Client: Which surface does this minibinder cover? The target is a bacterial HIT family protein: MTKEKGFLLNKKILNDTKLICDLPLCKFLLMNDSNYPWFILVPKRPNIIELFDLSKEERNQLDNEIYEVSKFINDSFKADKINIASLGNIVSQFHIHVIARFSNDKAWPEAVWGKFPSKNYNPSELKIILNKFRNFSEKFKINSI

The starting binder is: GEFANFTEEDLEAFKSLARKFPTPKRFESMEETAEEVLKETGDEKLFKEMKDYVEEQKKLLGI

A model of the two together, with the target as the first chain:
């Protein structure tokens, strides 16, 4: 809790996403683009621009959260591939993309960036998608890292 | 839970999501959603409609 002091989620990330849940280290977010099951992890730490700004303990926890999120997304959406990336050229606050990809998705085999305009989820679509994650945070038993 | 008030708009969203990424395992996941809706609503007719829709999509796609 004190390690999260001064953390503020970037306004563009906040505006472009829906909160799924808080994990021990990250906010777990759904990108508001119904073209792809597209998720974002943001470490709840101030002043993190790059992966190397996190401590070793924080990087170990991030790895565990990436593992659990990517495995769950793969299984829940039955993905053909998972794409994991960290770019940050537009939003410098460090964040990890985790994207379920399908061989018939609109951008396959290319990365999703810049291929098609985003298409918002409607409220009922969000209700169904977010329900998949209703108990997800229970996978993490720790209250500190 | 979230599905206790499963509306007609929710049913149309379910059908839309089933069409977006039509693979055998995706349909399995959609059937699990239908089971959860049944558990929360007790609505057997809705459950049958959801399950039948998934089966229709499977047949159209040859899976």
């Amino acid at each position: 809790m004190t390690k999260e002091k001064g953390f503020l989620l970037n306004k563009k990330i906040l505006n472009d996403t829906k909160l799924i849940c808080d994990l021990p280290l990250c906010k777990f977010l759904l990108m508001n683009d119904s073209n792809y099951p597209w998720f974002i992890l943001v470490p709840k730490r101030p002043n993190i621009i790059e992966l190397f700004d996190l401590s070793k303990e924080e990087r170990n926890q991030l790895d565990n959260e990436i593992y659990e999120v990517s495995k769950f997304i793969n299984d829940s959406f039955k993905a053909d591939k998972i794409n994991i990336a960290s770019l940050g050229n537009i939003v410098s606050q460090f964040h990890i993309h985790v994207i379920a990809r399908f061989s018939n998705d609109k951008a396959w085999p290319e990365a999703v960036w810049g291929k098609f305009p985003s298409k918002n989820y409607n409220p009922s679509e969000l209700k169904i998608i977010l329900n998949k994650f209703r108990n997800f945070s229970e996978k993490f038993k720790i209250n500190s890292i | 839970g979230e599905f206790a008030n499963f509306t007609e708009e929710d049913l149309e969203a379910f059908k839309s999501l089933a069409r977006k990424f039509p693979t055998p395992k995706r349909f399995e996941s959609m059937e699990e959603t239908a089971e959860e809706v049944l558990k929360e609503t007790g609505d057997e007719k809705l459950f049958k409609e959801m399950k039948d829709y998934v089966e229709e999509q499977k047949k159209l796609l040859g899976i």

Consultant: A mostly helical patch. One target helix presents Ile128 and Ile129 among the charged Glu125, Lys127, Lys132 and Arg134, with Pro37, Phe77 and Phe102 nearby. The binder meets it with two helices and their adjoining loops. Every structure and outcome here is a computed prediction, not a measurement.

Client: If the binder carries Ala13→Ser/Leu17→Phe/Arg26→Asn, does binding get stronger?

Consultant: Yes, it is predicted to, so this becomes the baseline. Phe17 puts a larger hydrophobic surface against the target's Ile128 and Ile129, Asn26 removes a positive charge near target Lys132, and Ser13 hydrogen-bonds to target Asn122. The pose also shifts, so no single mutation can take the credit.

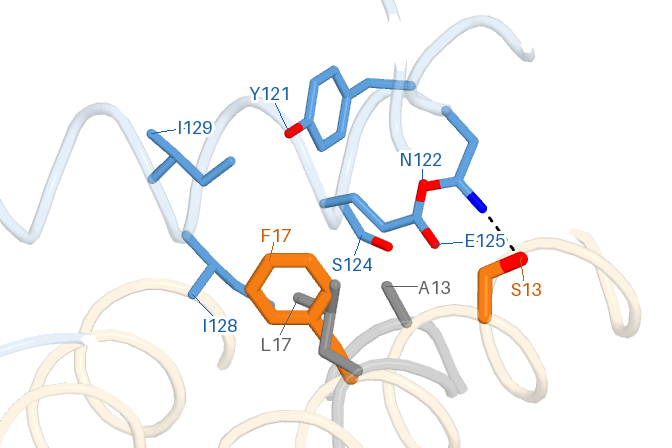
Leu17→Phe and Ala13→Ser near target Asn122, Glu125, Ile128 and Ile129, with old side chains gray, new ones orange and target residues blue. In every panel, a dashed line is a polar contact in that particular model; the text counts only contacts that most of the models share.

Client: With Ser13→Ala/Thr33→Trp, is the complex more or less stable?

Consultant: Less stable, by prediction, and the baseline stays. Binder Thr33 normally rests against target Lys127 and Ile128 and hydrogen-bonds to Asn131. Tryptophan may be too bulky there, but the variant has no reliable placement to examine.

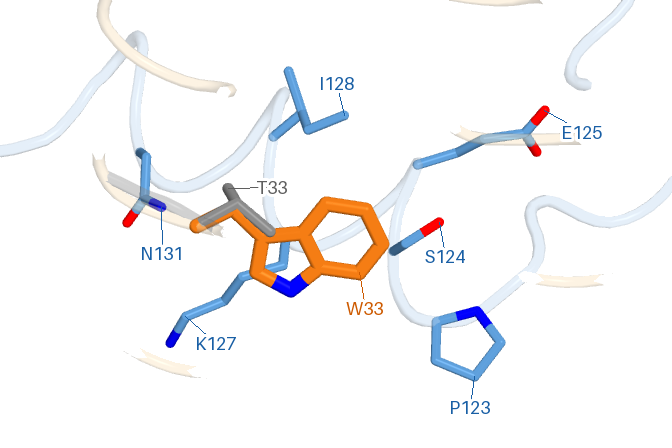
Thr33→Trp overlaid on the earlier pose, near target Lys127, Ile128 and Asn131.

Client: Does the binder bind better with Ser13→Ala/Lys25→Gln?

Consultant: Yes, far better in the model, and both are kept. Lys25 lies against the target's Phe72, Ser76 and Lys132, whereas neutral Gln25 hydrogen-bonds to the latter two. Ala13 gives up the bond to target Asn122 but still touches it. Trading a positive charge for hydrogen bonds beside a lysine plausibly helps, though the mutations aren't separated.

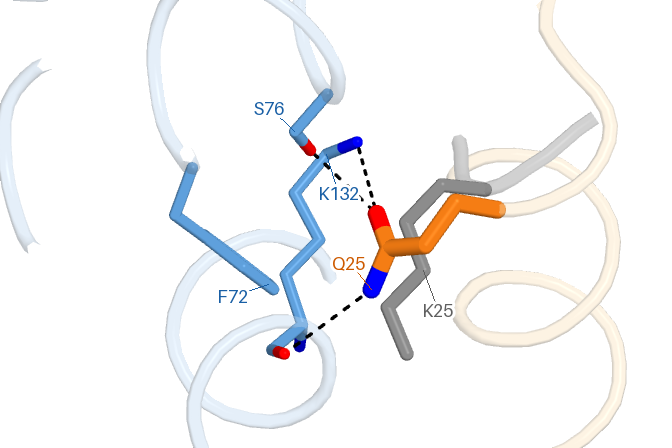
Lys25→Gln with target Phe72, Ser76 and Lys132.

Client: Does Phe3→Val/Thr33→Gln improve binding?

Consultant: No, predicted binding is far worse, with no trustworthy pose. In the baseline, Phe3 covers target Pro123, Ser124 and Lys127. Valine offers less surface, and glutamine may not fit where the compact Thr33 sits; either could be responsible.

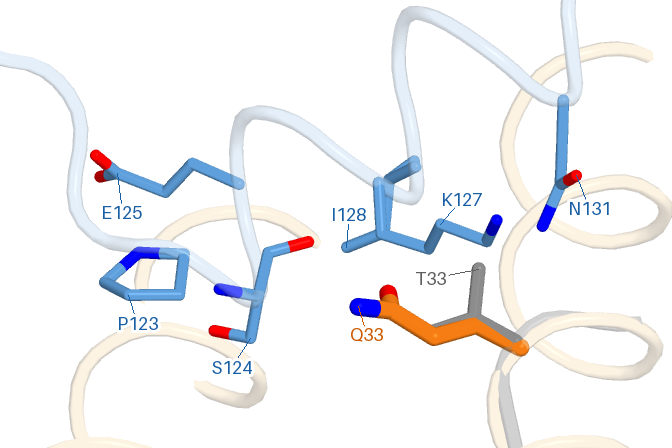
Thr33→Gln overlaid on the earlier pose, beside target Lys127, Ile128 and Asn131.

Client: Would Phe21→Tyr strengthen binding?

Consultant: Yes, the prediction is stronger, and Tyr21 joins the baseline. Both rings nestle against the target's Pro37, Phe77 and Phe102. Tyrosine preserves that aromatic packing and adds a hydroxyl, but the unchanged contacts don't explain the gain.

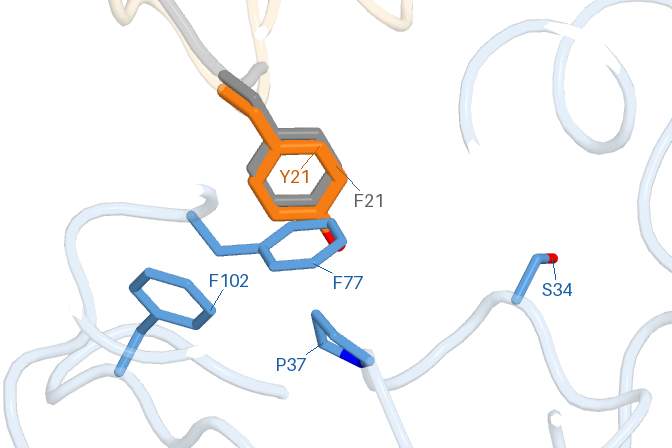
Phe21→Tyr among target Pro37, Phe77 and Phe102.

Client: What does Thr33→Trp alone do to the stability of the complex?

Consultant: It comes out far less stable in the model. Trp33 still touches target Lys127 and Ile128 but loses threonine's hydrogen bond to Asn131, and binder Phe3 leaves its former partners. I infer that this spot suits a small polar side chain, so Thr33 stays.

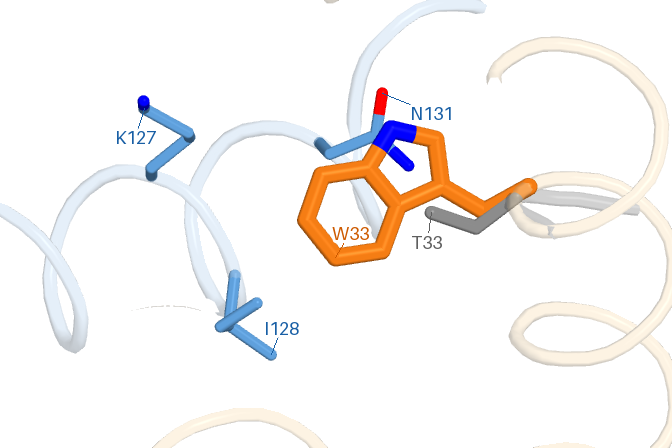
Thr33→Trp by target Lys127, Ile128 and Asn131, with the old binder laid onto the new pose.

Client: Is binding better with Ser29→Asp/Thr33→Trp?

Consultant: No, it is predicted to be worse, and neither is kept. Asp29 exchanges serine's hydrogen bond to the backbone of target Lys132 for a salt bridge with its side chain. Trp33 again lacks the bond to target Asn131, and the pose moves. The loss is smaller than with tryptophan alone, suggesting that aspartate compensates in part.

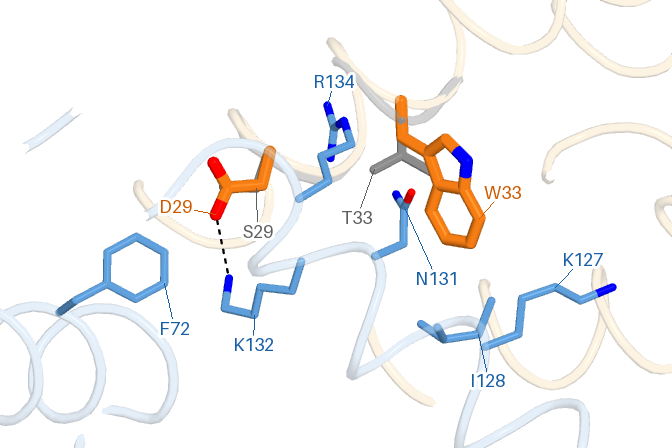
Thr33→Trp and Ser29→Asp near target Ile128, Asn131 and Lys132, with the old binder superimposed on the new pose.

Client: Does Ala18→Ile/Ser29→Asp improve binding?

Consultant: Yes, the model favors it, and this is the new baseline. Asp29 pairs with target Lys132, and in the shifted pose binder Asp10 engages target Ser124 and Lys127. Neither alanine nor isoleucine at 18 makes a lasting target contact. The salt bridge is the likelier explanation, but Ile18 could help indirectly.

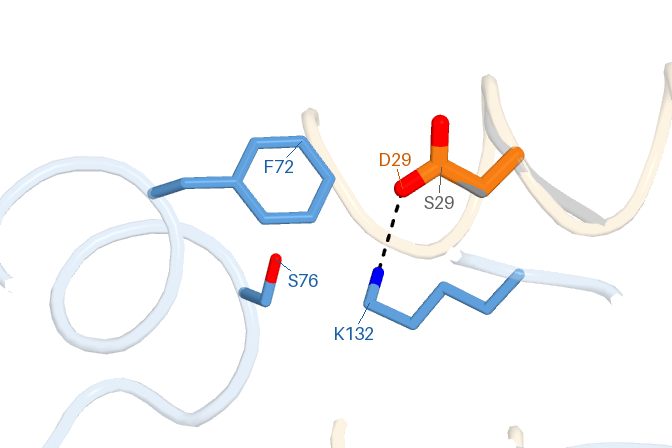
Ser29→Asp with target Phe72, Ser76 and Lys132, the old binder laid onto the new pose.

Client: If the binder carries Asn26→Glu, does it hold more strongly?

Consultant: No, predicted binding weakens sharply. Asparagine's hydrogen bond to target Lys132 becomes a salt bridge, but binder Phe14 loses target Ile128, and Phe17 loses Phe77 and Lys132. With binder Asp29 already pairing with that lysine, a second acid may add little while disturbing the packing. Asn26 stays.

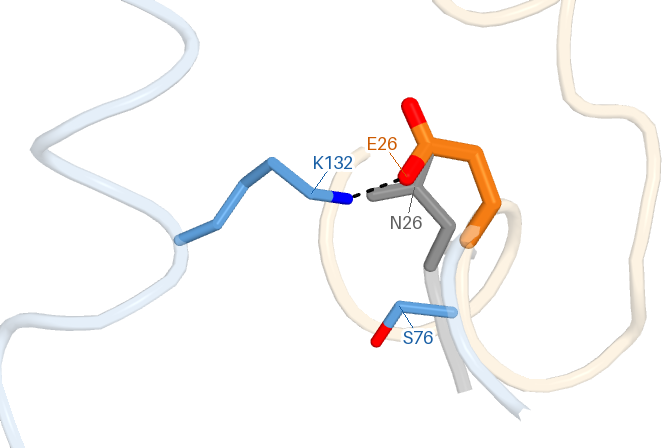
Asn26→Glu beside target Ser76 and Lys132.

Client: Is the complex more or less stable with Phe17→Tyr/Lys20→Arg/Asn26→Tyr?

Consultant: Much less stable, as modelled. Tyr17 bonds to the backbone of target Glu125 but leaves Phe77 and Lys132. Arg20 bonds to the target backbone at Ser34 and Asn35, where lysine only grazes Ser34. Tyr26 leans on target Phe77 and Lys132 without asparagine's hydrogen bond. The new bonds apparently don't repay the losses, so the baseline stands.

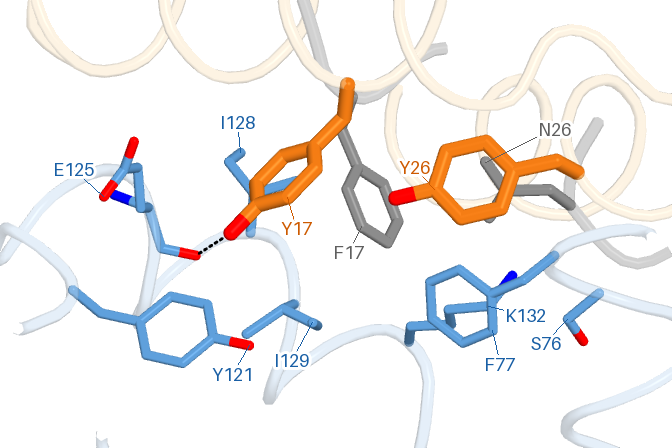
Phe17→Tyr and Asn26→Tyr near target Phe77, Glu125, Ile128, Ile129 and Lys132.

Client: Does it bind better with Tyr21→Gln/Glu32→Asp/Glu36→Met?

Consultant: No, far worse by prediction. Gln21 keeps target Phe77 but loses Pro37 and Phe102. The shorter Asp32 scarcely reaches target Arg134, with which Glu32 forms a salt bridge, while Met36 settles against that arginine. Losing both the ring and the charge pair probably outweighs this new contact.

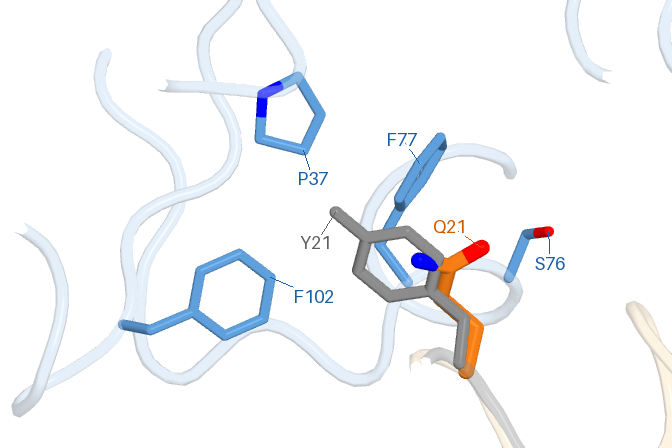
Tyr21→Gln with target Pro37, Ser76, Phe77 and Phe102.

Client: Is Tyr21→Phe/Asn26→Leu an improvement?

Consultant: No, it makes computed binding far worse. Phe21 keeps the same partners but undoes an earlier gain. Leu26 touches target Lys132 yet cannot hydrogen-bond to it, and binder Thr23 loses its bond to the backbone of target Asp75. Both mutations may contribute.

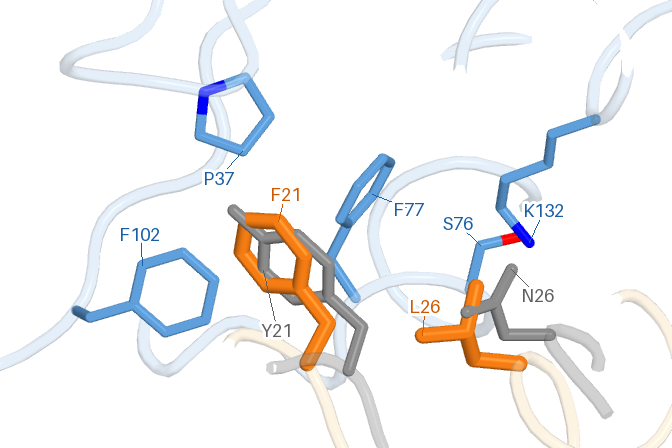
Tyr21→Phe and Asn26→Leu near target Pro37, Phe77, Phe102 and Lys132.

Client: Would binding get stronger with Asp29→Tyr/Glu32→Ser/Glu36→Asp?

Consultant: No, it is expected to weaken. Tyr29 hydrogen-bonds to target Asn131 and nearby backbone but gives up the salt bridge to Lys132. Ser32 lets go of target Arg134, which Asp36 picks up. The original placement of the acids seems preferable, and it remains.

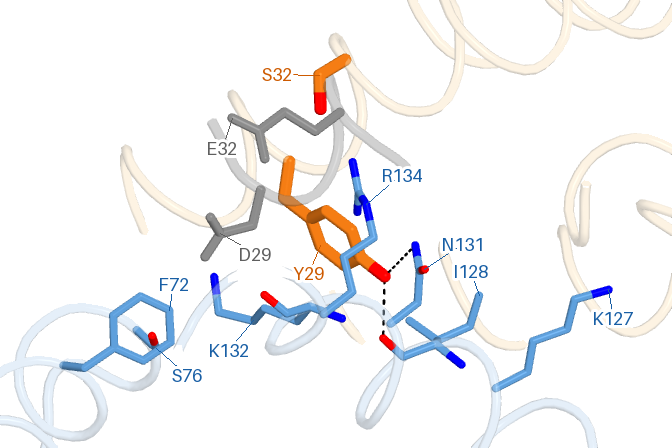
Asp29→Tyr and Glu32→Ser by target Ile128, Asn131, Lys132 and Arg134.

Client: How stable is the complex with Asp10→Glu/Phe14→Glu/Asp29→Lys?

Consultant: Far less stable than the baseline, the model says. Glu10 keeps the salt bridge to target Lys127 but loses the hydrogen bonds to Ser124. Glu14 pairs with target Lys132, yet puts a charge in place of a ring against hydrophobic Ile128. Lys29 replaces an attraction to target Lys132 with a like charge. Each is a plausible cost.

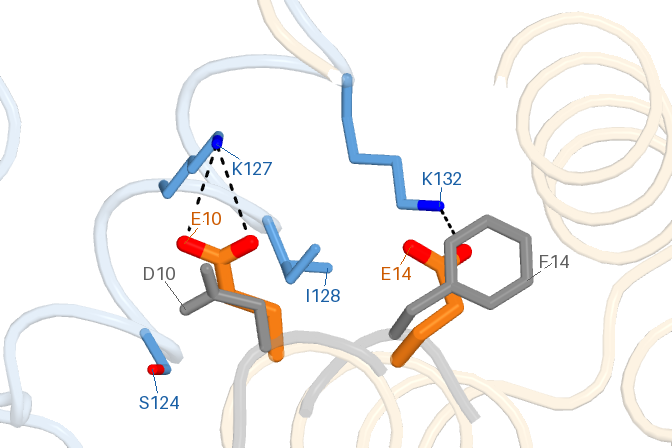
Asp10→Glu and Phe14→Glu with target Ser124, Lys127, Ile128 and Lys132.

Client: Does the binder do better with Glu36→Lys?

Consultant: No, predicted binding is about the same, and the baseline is unchanged. Glu36 only brushes target Asn131 and Arg134. Lysine gains a hydrogen bond to the first but brings positive charge near the second. These may cancel, or the position may simply matter little.

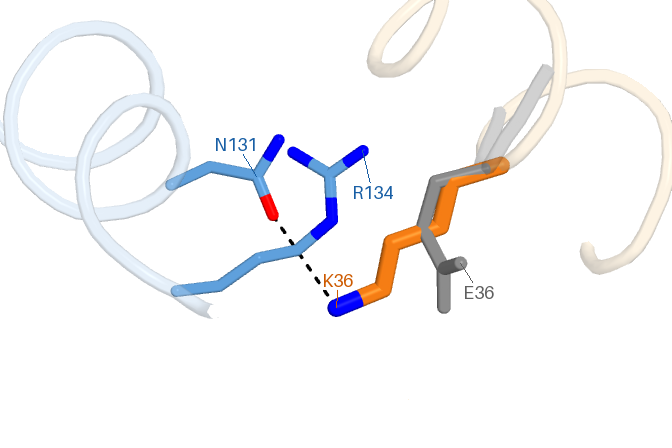
Glu36→Lys beside target Asn131 and Arg134.

Client: Does Tyr21→Phe/Asn26→Lys/Asp29→Ala improve binding?

Consultant: No, it is far worse in the prediction. Positions 26 and 29 lose their hydrogen bond and salt bridge to target Lys132. The binder shifts, and Phe21 lands on target Asn104 and Asp105, away from its hydrophobic partners. That suggests the polar pair helps hold the pose.

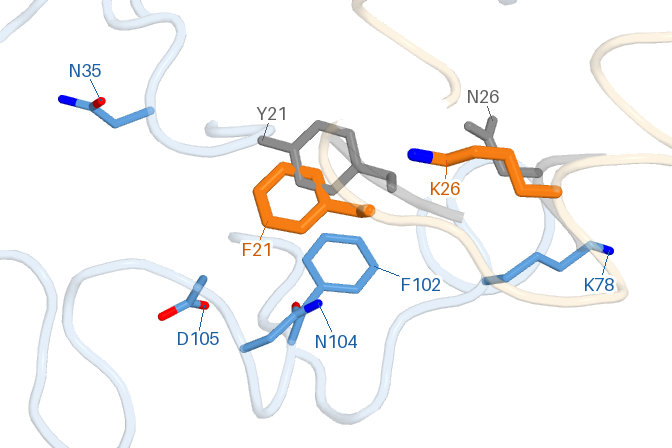
Tyr21→Phe and Asn26→Lys near target Lys78, Phe102, Asn104 and Asp105, with the old binder laid onto the new pose.

Client: If it carries Phe3→Tyr/Asn26→Leu, is binding stronger?

Consultant: No, the model has it much weaker. Tyr3 keeps phenylalanine's contacts and adds hydrogen bonds to target Asn131 and the Lys127 backbone. Leu26 again forfeits the bond to target Lys132, and binder Thr23 loses its bond to target Asp75. Leucine, shared with another poor variant, is the likelier cause, though it never appears alone.

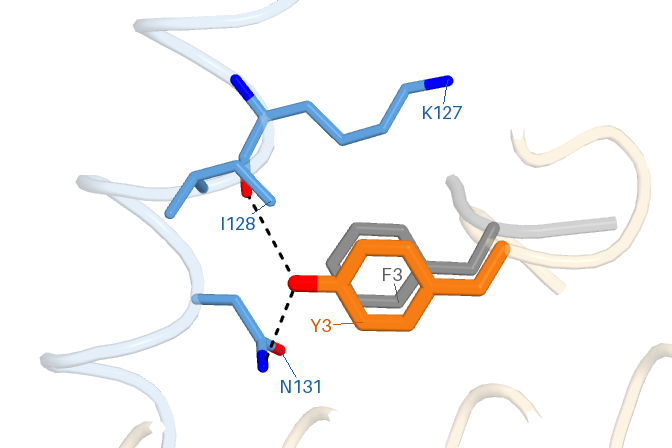
Phe3→Tyr with target Lys127, Ile128 and Asn131.

Client: With Ala13→Leu/Thr23→Leu, is the complex more or less stable?

Consultant: Far less stable by prediction, with no dependable pose. Baseline Ala13 sits against target Ser124 and Glu125, where leucine may not fit. Thr23 hydrogen-bonds to the target backbone at Asp75 and Ser76, which a leucine side chain cannot do. Both explanations are tentative.

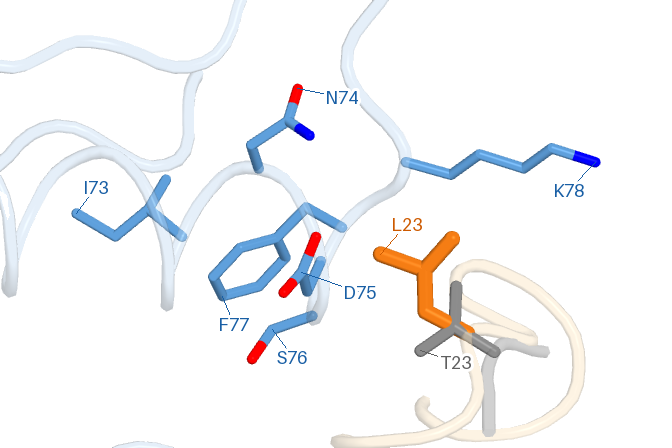
Thr23→Leu overlaid on the earlier pose, near target Asp75, Ser76 and Lys78.

Client: Which design is best overall?

Consultant: The baseline carrying Leu17→Phe/Ala18→Ile/Phe21→Tyr/Lys25→Gln/Arg26→Asn/Ser29→Asp. It is predicted to bind far better than the start, with a confidently modelled interface. Its sequence is: GEFANFTEEDLEAFKSFIRKYPTPQNFEDMEETAEEVLKETGDEKLFKEMKDYVEEQKKLLGI

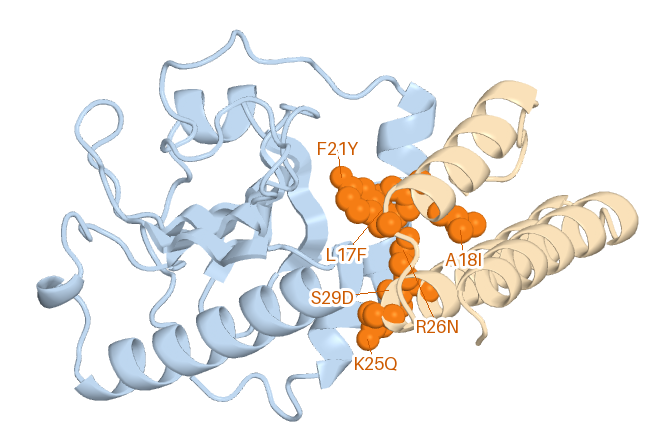
The whole final complex, with the target pale blue, the binder pale orange and side chains that differ from the start as orange spheres.

Client: So what does this target want from a binder?

Consultant: The predictions favor aromatic packing bordered by well-placed polar groups. Binder Phe14 and Phe17 cover the target's Ile128 region, Tyr21 meets target Pro37, Phe77 and Phe102, and Phe3 lies along target Lys127. Acids at binder positions 10, 29 and 32 pair with target Lys127, Lys132 and Arg134, respectively. Neutral polar residues suit binder positions 23, 25, 26 and 33, and a small one suits 13, while 36 appears tolerant.

The clearest things to avoid are tryptophan at 33 and glutamate at 26. Combined mutations also argue against removing the rings at 14 and 21, putting positive charge near target Lys132, or replacing the hydrogen-bonding residues at 23 and 26 with leucine. The predictions favor a new hydrogen bond or salt bridge only when the surrounding fit survives.